Researcher: A methionine at the end of a helix sits in the middle of this site on an HMA domain-containing protein. The binder is an antibody Fv, numbered sequentially along each chain.

Target: MTLALMALKLKVPNIACEDCAAKISNSIHVMEPDAKVDVDVSDKTVTVESAASEESIKQIIVAAGYQIEGY

Starting Fv: VH: EVQLVESGGGLVQPGGSLRLSCAASGYTFSSYNHHWVRQAPGKGLEWIGGILMRNWDTIFSPKFKGRFTISADTSKNTAYLQMNSLRAEDTAVYYCARAESYAYFAYWGQGTLVTVSS VL: DIQMTQSPSSLSASVGDRVTITCRASSSVKLNLLHWYQQKPGKAPKLLIYSASNLYSGVPSRFSGSRSGTDFTLTISSLQPEDFATYYCQQLHLLPLPFTFGQGTKVEIK

Predicted structure:
């Protein structure tokens, strides 16, 4: 694919620990094995680069039990 | 052509153990997640678990965690399902499947039968 | 916890009929990650529809998927003899999840 992927950056205020980060990352990778996921526990942000739709990424994070600010 | 071939099924006594193999060909095995699904005779499909290519972590239905483990050997393009403490209700056809984007299963093996009986 | 109920458990229809199969979530869900599979006796499942409404490559256009509220629907617009099979929905929910399959719908051709 030749299109540049924009990073989706999400504020996820109920991230509390590294176990949360691992759960979010694994949940996204179940759907999108190639996704690039960065979870910043102190900033409570999730940054995702993926070919999957933004809506699908957000839905997975919500399904994993996390809230997305403004969603 | 993408192919998945399960093997290792057979007759086993209750309390026994069995390891199933899912041999993959026609694609880069380590680029995809792989899952195990079973189907008891005359029953529906039941997801067991999967292995993630990113970090080789496993995910499981809570029903199977602790008794079953999943592993992979990328040098052999093979995923494994280790089943321990088998019971009669574990009798089923066991499928492996390759997960695609959005976690749908487009490629399946033909299944291997496990029969747990005295 | 989200529970999926697939209905009907079986149906009989004639060639040319419109067939509708439903998977219903037990509560409101935001996910469209529901997939539809066809399984013929003695064979592995075959993917038909992914993410509620996307037709998988090579699947005939008489198959379609849709969603209304908590109801996800598989439709066969004009049933063909080769569509005799059992159909399953599968949902990706709760992570690290169980994938949940519906109990299946057996479609019999009169």
């Amino acid at each position: 694919m030749t299109l540049a992927l924009m990073a989706l950056k999400l504020k996820v205020p109920n991230i509390a620990c590294e176990d949360c980060a691992a759960k979010i990352s694994n949940s996204i990778h179940v759907m999108e094995p190639d996704a690039k996921v960065d979870v910043d526990v102190s900033d409570k942000t999730v940054t995702v680069e993926s070919a999957a739709s933004e809506e699908s990424i957000k839905q997975i994070i919500v399904a994993a039990g996390y809230q997305i600010e403004g969603y | 052509e993408v192919q998945l071939v399960e093997s290792g099924g057979g007759l086993v006594q209750p309390g026994g153990s069995l390891r199933l193999s899912c041999a993959a060909s026609g694609y880069t095995f380590s680029s995809y997640n792989h899952h195990w699904v079973r189907q008891a005779p005359g029953k529906g499909l039941e997801w067991i678990g999967g292995i993630l290519m990113r970090n080789w972590d496993t995910i499981f239905s809570p029903k199977f965690k602790g008794r079953f483990t999943i592993s992979a050997d990328t040098s052999k393009n093979t995923a494994y399902l280790q089943m321990n403490s088998l019971r009669a209700e574990d009798t089923a056809v066991y499928y492996c499947a390759r997960a695609e984007s959005y976690a749908y299963f487009a490629y399946w093996g033909q299944g291997t039968l496990v029969t747990v009986s005295s | 916890d989200i529970q999926m109920t697939q209905s009907p458990s079986s149906l009989s229809a004639s060639v040319g009929d419109r067939v509708t199969i439903t998977c219903r979530a037990s509560s409101s869900v935001k996910l469209n990650l529901l997939h539809w599979y066809q399984q013929k006796p003695g064979k592995a499942p075959k993917l038909l529809i992914y993410s509620a409404s996307n037709l998988y490559s090579g699947v005939p256009s008489r198959f379609s998927g849709s969603r209304s509220g908590t109801d996800f629907t598989l439709t066969i617009s004009s049933l063909q003899p080769e569509d005799f099979a059992t159909y399953y929905c599968q949902q990706l929910h709760l992570l690290p999840l169980p994938f949940t399959f519906g109990q299946g719908t057996k479609v019999e051709i009169k």

Modeller: That methionine, target M31, meets heavy-chain Y102 and light-chain L33. Next to it, target V30 lies against heavy-chain L52 and I59 and light-chain F99, while CDR-H2 hydrogen-bonds to target N26. All structures and binding changes here come from a model's assessment of each interface, not from measurement.

Researcher: The starting design is our template. Claim: heavy-chain N33I + light-chain N32S is a better predicted binder. Agree or disagree?

Modeller: Disagree; it is predicted to bind far worse. In the template, heavy-chain N33 in CDR-H1 hydrogen-bonds to the backbone of target H29, and the light-chain N32 backbone bonds to target Q59. An isoleucine side chain cannot hydrogen-bond, which may matter, but the variant has no reliable pose to inspect.

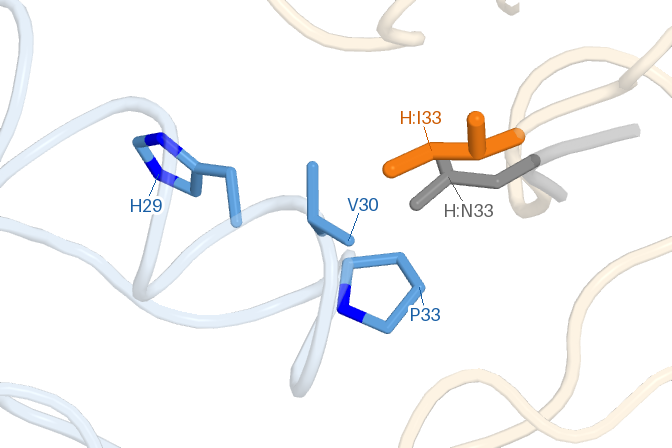
Heavy-chain N33I near target H29, V30 and P33, with the old side chain gray, the new one orange and target residues blue. Only one of the repeated predictions is pictured each time, with dashes for its possible hydrogen bonds; some don't hold up in repeat predictions, and the text doesn't count them.

Researcher: Is heavy-chain N33F + D57H an improvement or a regression?

Modeller: A large predicted regression. Rings replace two small polar groups that bond to target H29 and N26. Crowding is plausible, though the model cannot place this variant with confidence.

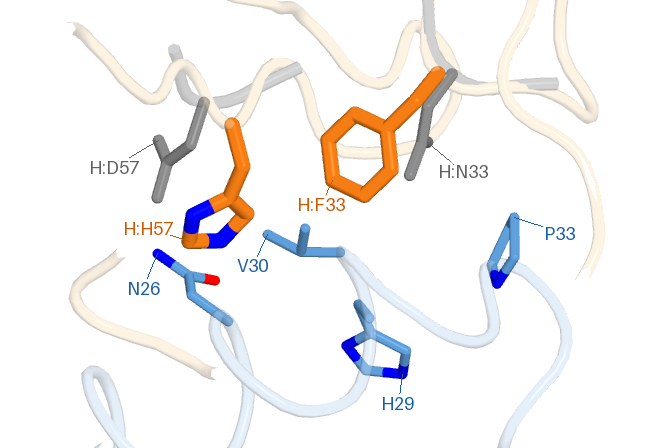
Heavy-chain N33F + D57H laid onto the template's pose, near target N26, H29 and V30.

Researcher: Would the Fv be expected to bind better or worse after heavy-chain Y102I + light-chain K30M?

Modeller: Far worse, the prediction says. Heavy-chain Y102 in CDR-H3 touches target M31, A52 and S56 and bonds to the target S53 backbone; isoleucine lacks its reach and hydroxyl. Light-chain K30 bonds to target Q59 through its backbone, which methionine could also do, but the new contacts are too uncertain to assign blame.

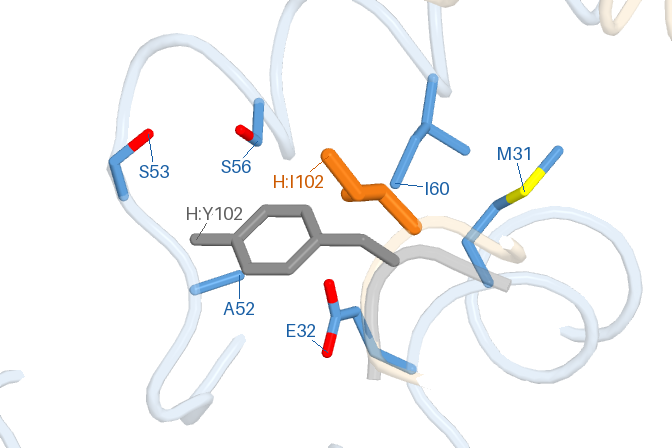
Heavy-chain Y102I near target M31, A52, S53 and S56.

Researcher: Should heavy-chain L52I + R54Q be considered a gain-of-binding variant?

Modeller: No, predicted binding is about level, so the template stays. In CDR-H2, isoleucine covers target N26 and V30 as leucine does. Glutamine still rests against target H29, and its hydrogen bond moves from the backbone of target A35 to that of P33, apparently an even trade.

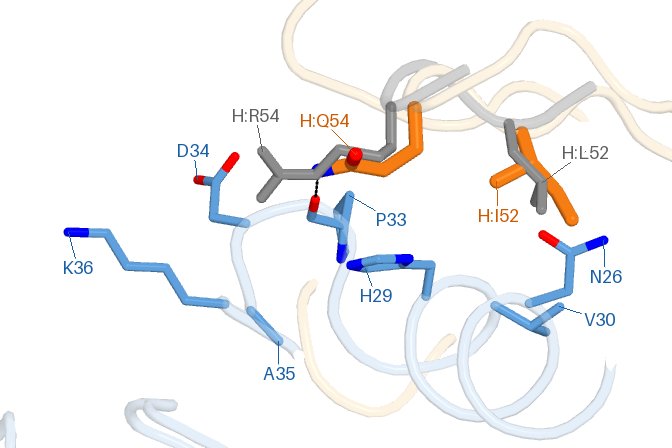
Heavy-chain L52I + R54Q near target N26, H29, V30, P33 and A35.

Researcher: Evaluate heavy-chain Y102L + light-chain L95I against the template.

Modeller: It is expected to underperform. Leucine keeps the backbone bond to target M31 but loses tyrosine's other contacts. In CDR-L3, isoleucine keeps target A64 and swaps S27 for A63, which light-chain L31 releases. Heavy-chain A103 and light-chain L92 pick up target M31, seemingly without making up the loss.

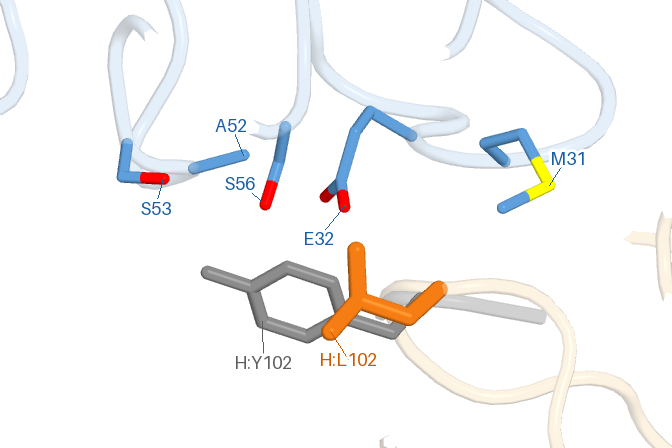
Heavy-chain Y102L near target M31, E32, A52 and S56.

Researcher: Does heavy-chain L52M + M53W leave binding intact?

Modeller: No, it impairs predicted binding. Tryptophan stays against target P33 and adds a bond to its backbone, but the new methionine keeps only target V30, losing N26. Also gone are the bonds from heavy-chain D57 to target N26 and light-chain K30 to target Q59, and heavy-chain Y102's packing against target M31. The reshaped loop may unsettle the wider fit.

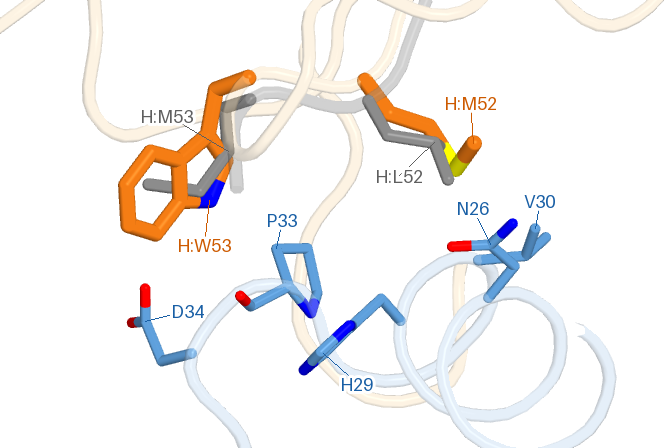
Heavy-chain L52M + M53W near target N26, V30 and P33.

Researcher: Claim: heavy-chain N33Q + light-chain F99P beats the template. Agree or disagree?

Modeller: Disagree; modelled binding is much weaker, with no dependable pose. Glutamine may be too long to repeat asparagine's bond to target H29. Proline removes the aromatic ring lying against target V30 and could also distort CDR-L3.

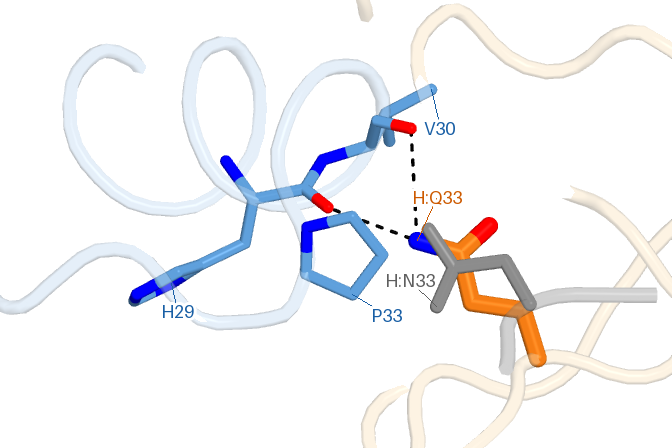
Heavy-chain N33Q near target H29, V30 and P33.

Researcher: Is heavy-chain R54Q + light-chain L31M an improvement or a regression?

Modeller: Neither; it is predicted to perform on par, and is not kept. Glutamine again holds target H29 and bonds to P33 instead of A35. In CDR-L1, the similarly hydrophobic methionine inherits leucine's contacts with target Q59 and A63, while light-chain L94 gains target A64.

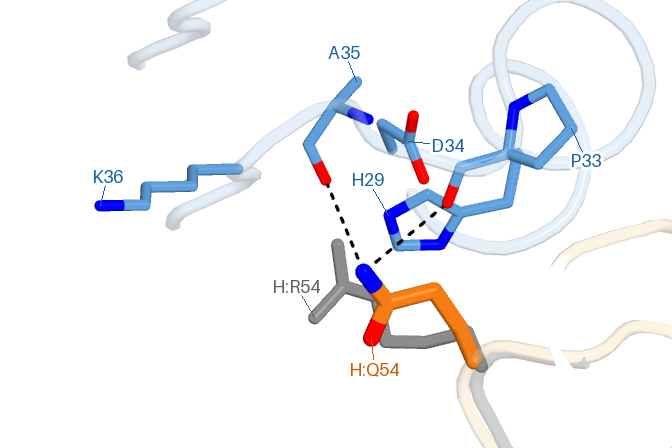
Heavy-chain R54Q near target H29, P33 and A35.

Researcher: Would binding be better or worse after heavy-chain Y102N + light-chain F99R?

Modeller: Much worse, by prediction, and the pose is unresolved. Both aromatic rings beside target V30 and M31 give way to polar groups. Arginine's charge next to valine is a likely cost, but the two effects cannot be separated.

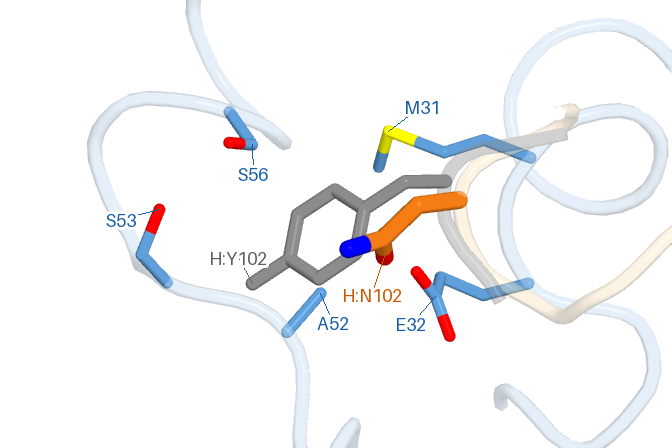
Heavy-chain Y102N laid onto the template's pose, near target M31, E32 and S53.

Researcher: Does heavy-chain D57N + light-chain L95R count as a gain of binding?

Modeller: No, the computed loss is large. Asparagine could in principle keep aspartate's bond to target N26. Arginine replaces a leucine nestled against target S27 and A64, and might be repelled by target K23. Without a trustworthy pose, that remains inference.

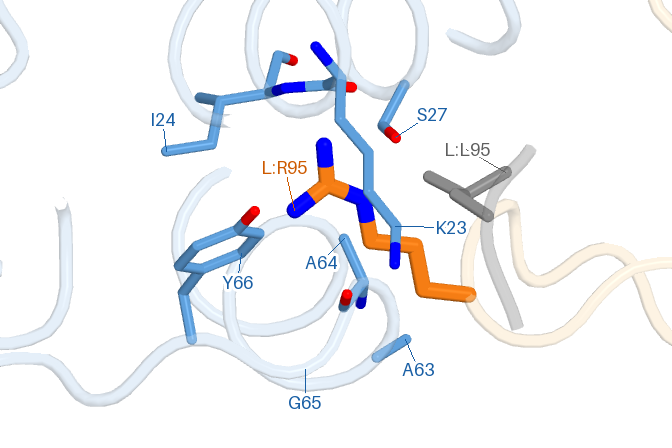
Light-chain L95R laid onto the template's pose, near target K23, S27 and A64.

Researcher: Evaluate how heavy-chain Y102G + light-chain L95E affects the Fv.

Modeller: It is expected to match the template, which stays. Glycine retains only the backbone bond to target M31, as heavy-chain A103 and light-chain L92 close around that methionine. Glutamate trades target S27 for a salt bridge with K23, and shares target A64 with light-chain L94. These gains may offset the missing ring and the lost bonds from CDR-H2 to target N26 and light-chain K30 to target Q59.

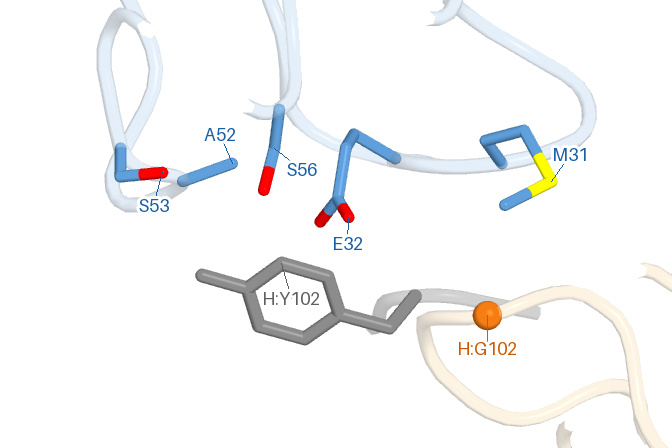
Heavy-chain Y102G near target M31, E32, A52 and S56.

Researcher: Does heavy-chain N33T + L52F leave binding intact?

Modeller: No, predicted binding falls sharply, and no clear pose emerges. Threonine may not reach the target H29 backbone as asparagine does, and phenylalanine may overfill leucine's place against target N26 and V30.

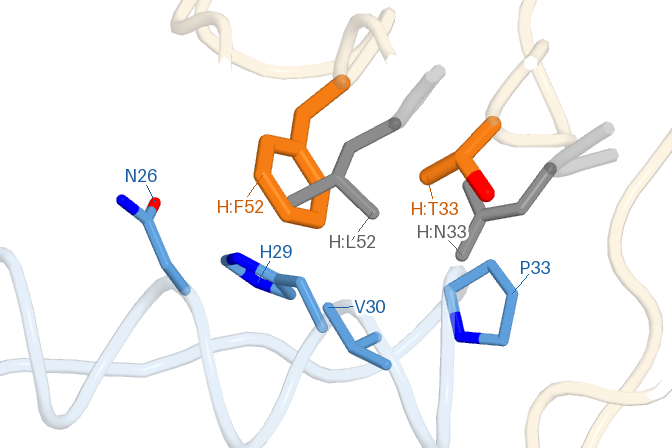
Heavy-chain N33T + L52F near target N26, H29 and V30.

Researcher: Claim: heavy-chain I59W + A103F is a better predicted binder. Agree or disagree?

Modeller: Disagree; it comes out far worse. Heavy-chain I59 rests on target V30, while A103 in CDR-H3 only grazes target V30 and M31. There may be no room for two large rings, though their placement is uncertain.

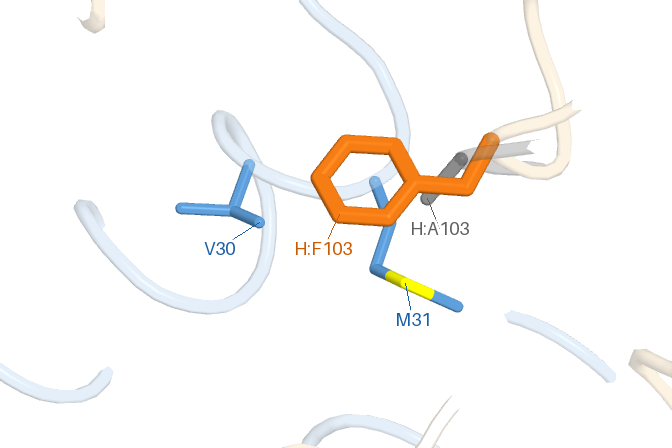
Heavy-chain A103F near target V30 and M31.

Researcher: Is heavy-chain D57H + A103Y an improvement or a regression?

Modeller: A steep computed regression, again without a reliable pose. Histidine may disturb aspartate's bond to target N26. Another poor result with a ring replacing this alanine suggests tight space beside target V30 and M31, though neither ring appears alone.

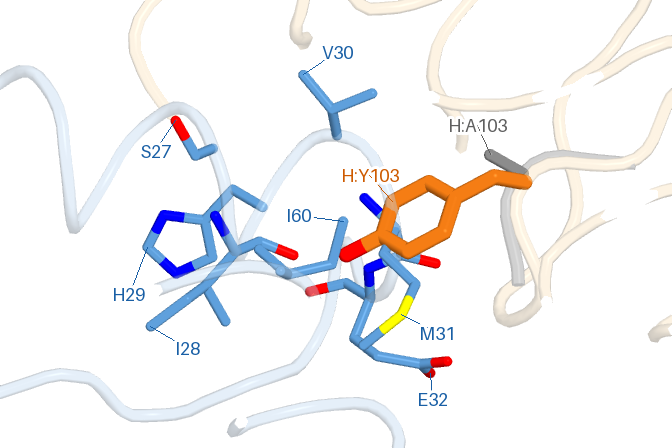
Heavy-chain A103Y laid onto the template's pose, near target V30, M31 and I60.

Researcher: Would binding be better or worse after heavy-chain E100L + Y102L?

Modeller: Worse, according to the model. Heavy-chain position 100 only brushes target M31 either way. Leucine at 102 keeps the backbone bonds to target M31 and E32 but sheds tyrosine's side-chain contacts, while neighbours gain packing on target M31 and A64. The contacts do not fully explain why the glycine variant fares better.

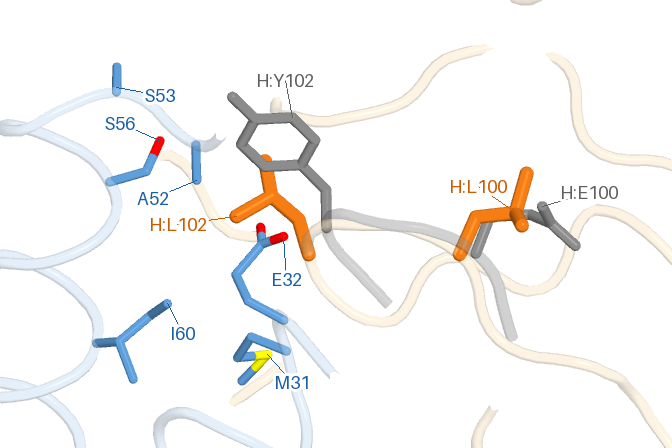
Heavy-chain E100L + Y102L near target M31, E32, S56 and I60.

Researcher: Should heavy-chain R54K + D57Y be considered a gain-of-binding variant?

Modeller: Yes, it gains predicted binding and becomes the template. Lysine stays against target H29 without arginine's bond to A35, and tyrosine replaces the bond to target N26 with packing. Heavy-chain L52 gains target H29 and light-chain L92 gains target V30, while light-chain L31 loses target A63. Closer packing along the helix may explain the gain, but neither mutation can take sole credit.

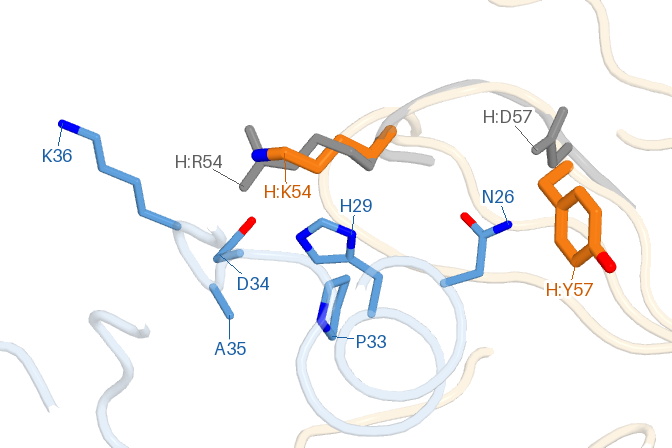
Heavy-chain R54K + D57Y near target N26, H29, D34 and A35.

Researcher: Evaluate heavy-chain Y57D + light-chain P98V against this new template.

Modeller: It is predicted to outperform it, and takes over as template. The restored aspartate hydrogen-bonds to target N26 as well as touching it. Light-chain position 98 makes no lasting target contact either way, yet neighbouring L97 now reaches target N26 and V30, so removing proline may let CDR-L3 settle differently. Heavy-chain K54 gains target K36, while heavy-chain I59 loses target V30 and heavy-chain Y102 loses target E32 and A52.

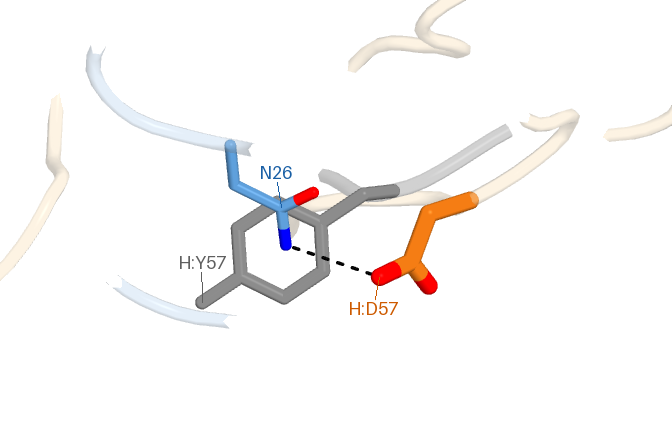
Heavy-chain Y57D near target N26.

Researcher: Does light-chain L95A + P96E leave binding intact?

Modeller: Yes, modelled binding is essentially untouched, and the template stays. Alanine gives up leucine's contact with target A64, but its backbone bonds to target K23. Glutamate only skims that lysine, where proline has no steady contact. Light-chain K30 and L31 gain target A63 and I60 respectively, and light-chain L92 shifts from target M31 to V30. The changes seem to cancel.

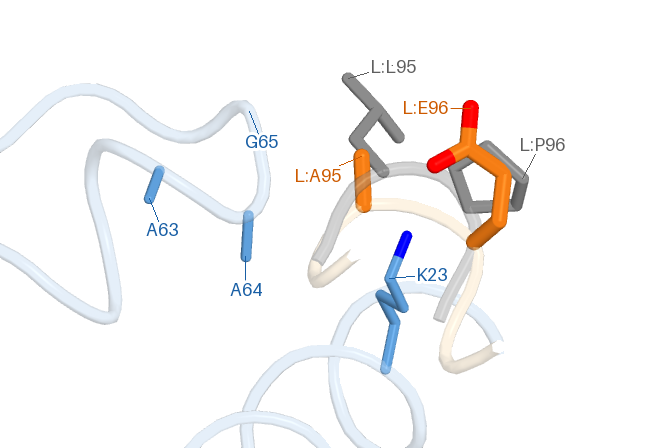
Light-chain L95A + P96E near target K23, A63 and A64.

Researcher: Which design is best overall?

Modeller: The one carrying heavy-chain R54K + light-chain P98V, with heavy-chain D57 restored. It is predicted to bind far better than the start, with a confidently modelled interface.

Final Fv: VH: EVQLVESGGGLVQPGGSLRLSCAASGYTFSSYNHHWVRQAPGKGLEWIGGILMKNWDTIFSPKFKGRFTISADTSKNTAYLQMNSLRAEDTAVYYCARAESYAYFAYWGQGTLVTVSS VL: DIQMTQSPSSLSASVGDRVTITCRASSSVKLNLLHWYQQKPGKAPKLLIYSASNLYSGVPSRFSGSRSGTDFTLTISSLQPEDFATYYCQQLHLLPLVFTFGQGTKVEIK

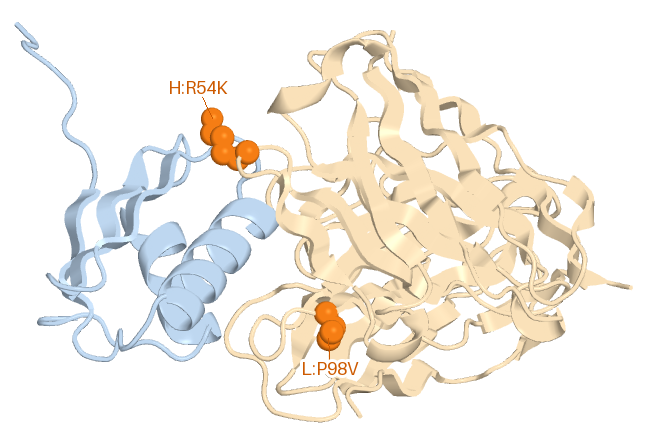
The final complex, with the target pale blue, the binder pale orange, and heavy-chain R54K and light-chain P98V as orange spheres.

Researcher: What does this target want from a binder?

Modeller: The predictions favor hydrophobic cover for its helices: heavy-chain L52 and light-chain L97 and F99 on target V30, light-chain L33 and L92 on target M31, and light-chain L31, L94 and L95 around target A63 and A64. Valine at light-chain 98 may help indirectly.

Around that core they favor short polar side chains, with heavy-chain N33 bonding to the target H29 backbone, heavy-chain N55 and D57 to target N26, and heavy-chain S101 to target E32. Lysine suits heavy-chain 54, forming a salt bridge with target D34 in the final model. At heavy-chain 102, the constant feature is the backbone bond to target M31; tyrosine is the safer choice, though glycine is tolerated alongside light-chain L95E.

They disfavor variants that replace heavy-chain N33 or light-chain F99, put large rings at heavy-chain 52, 59 or 103, or bring arginine near target K23. Since every mutation comes paired with another, each of those cautions is an inference.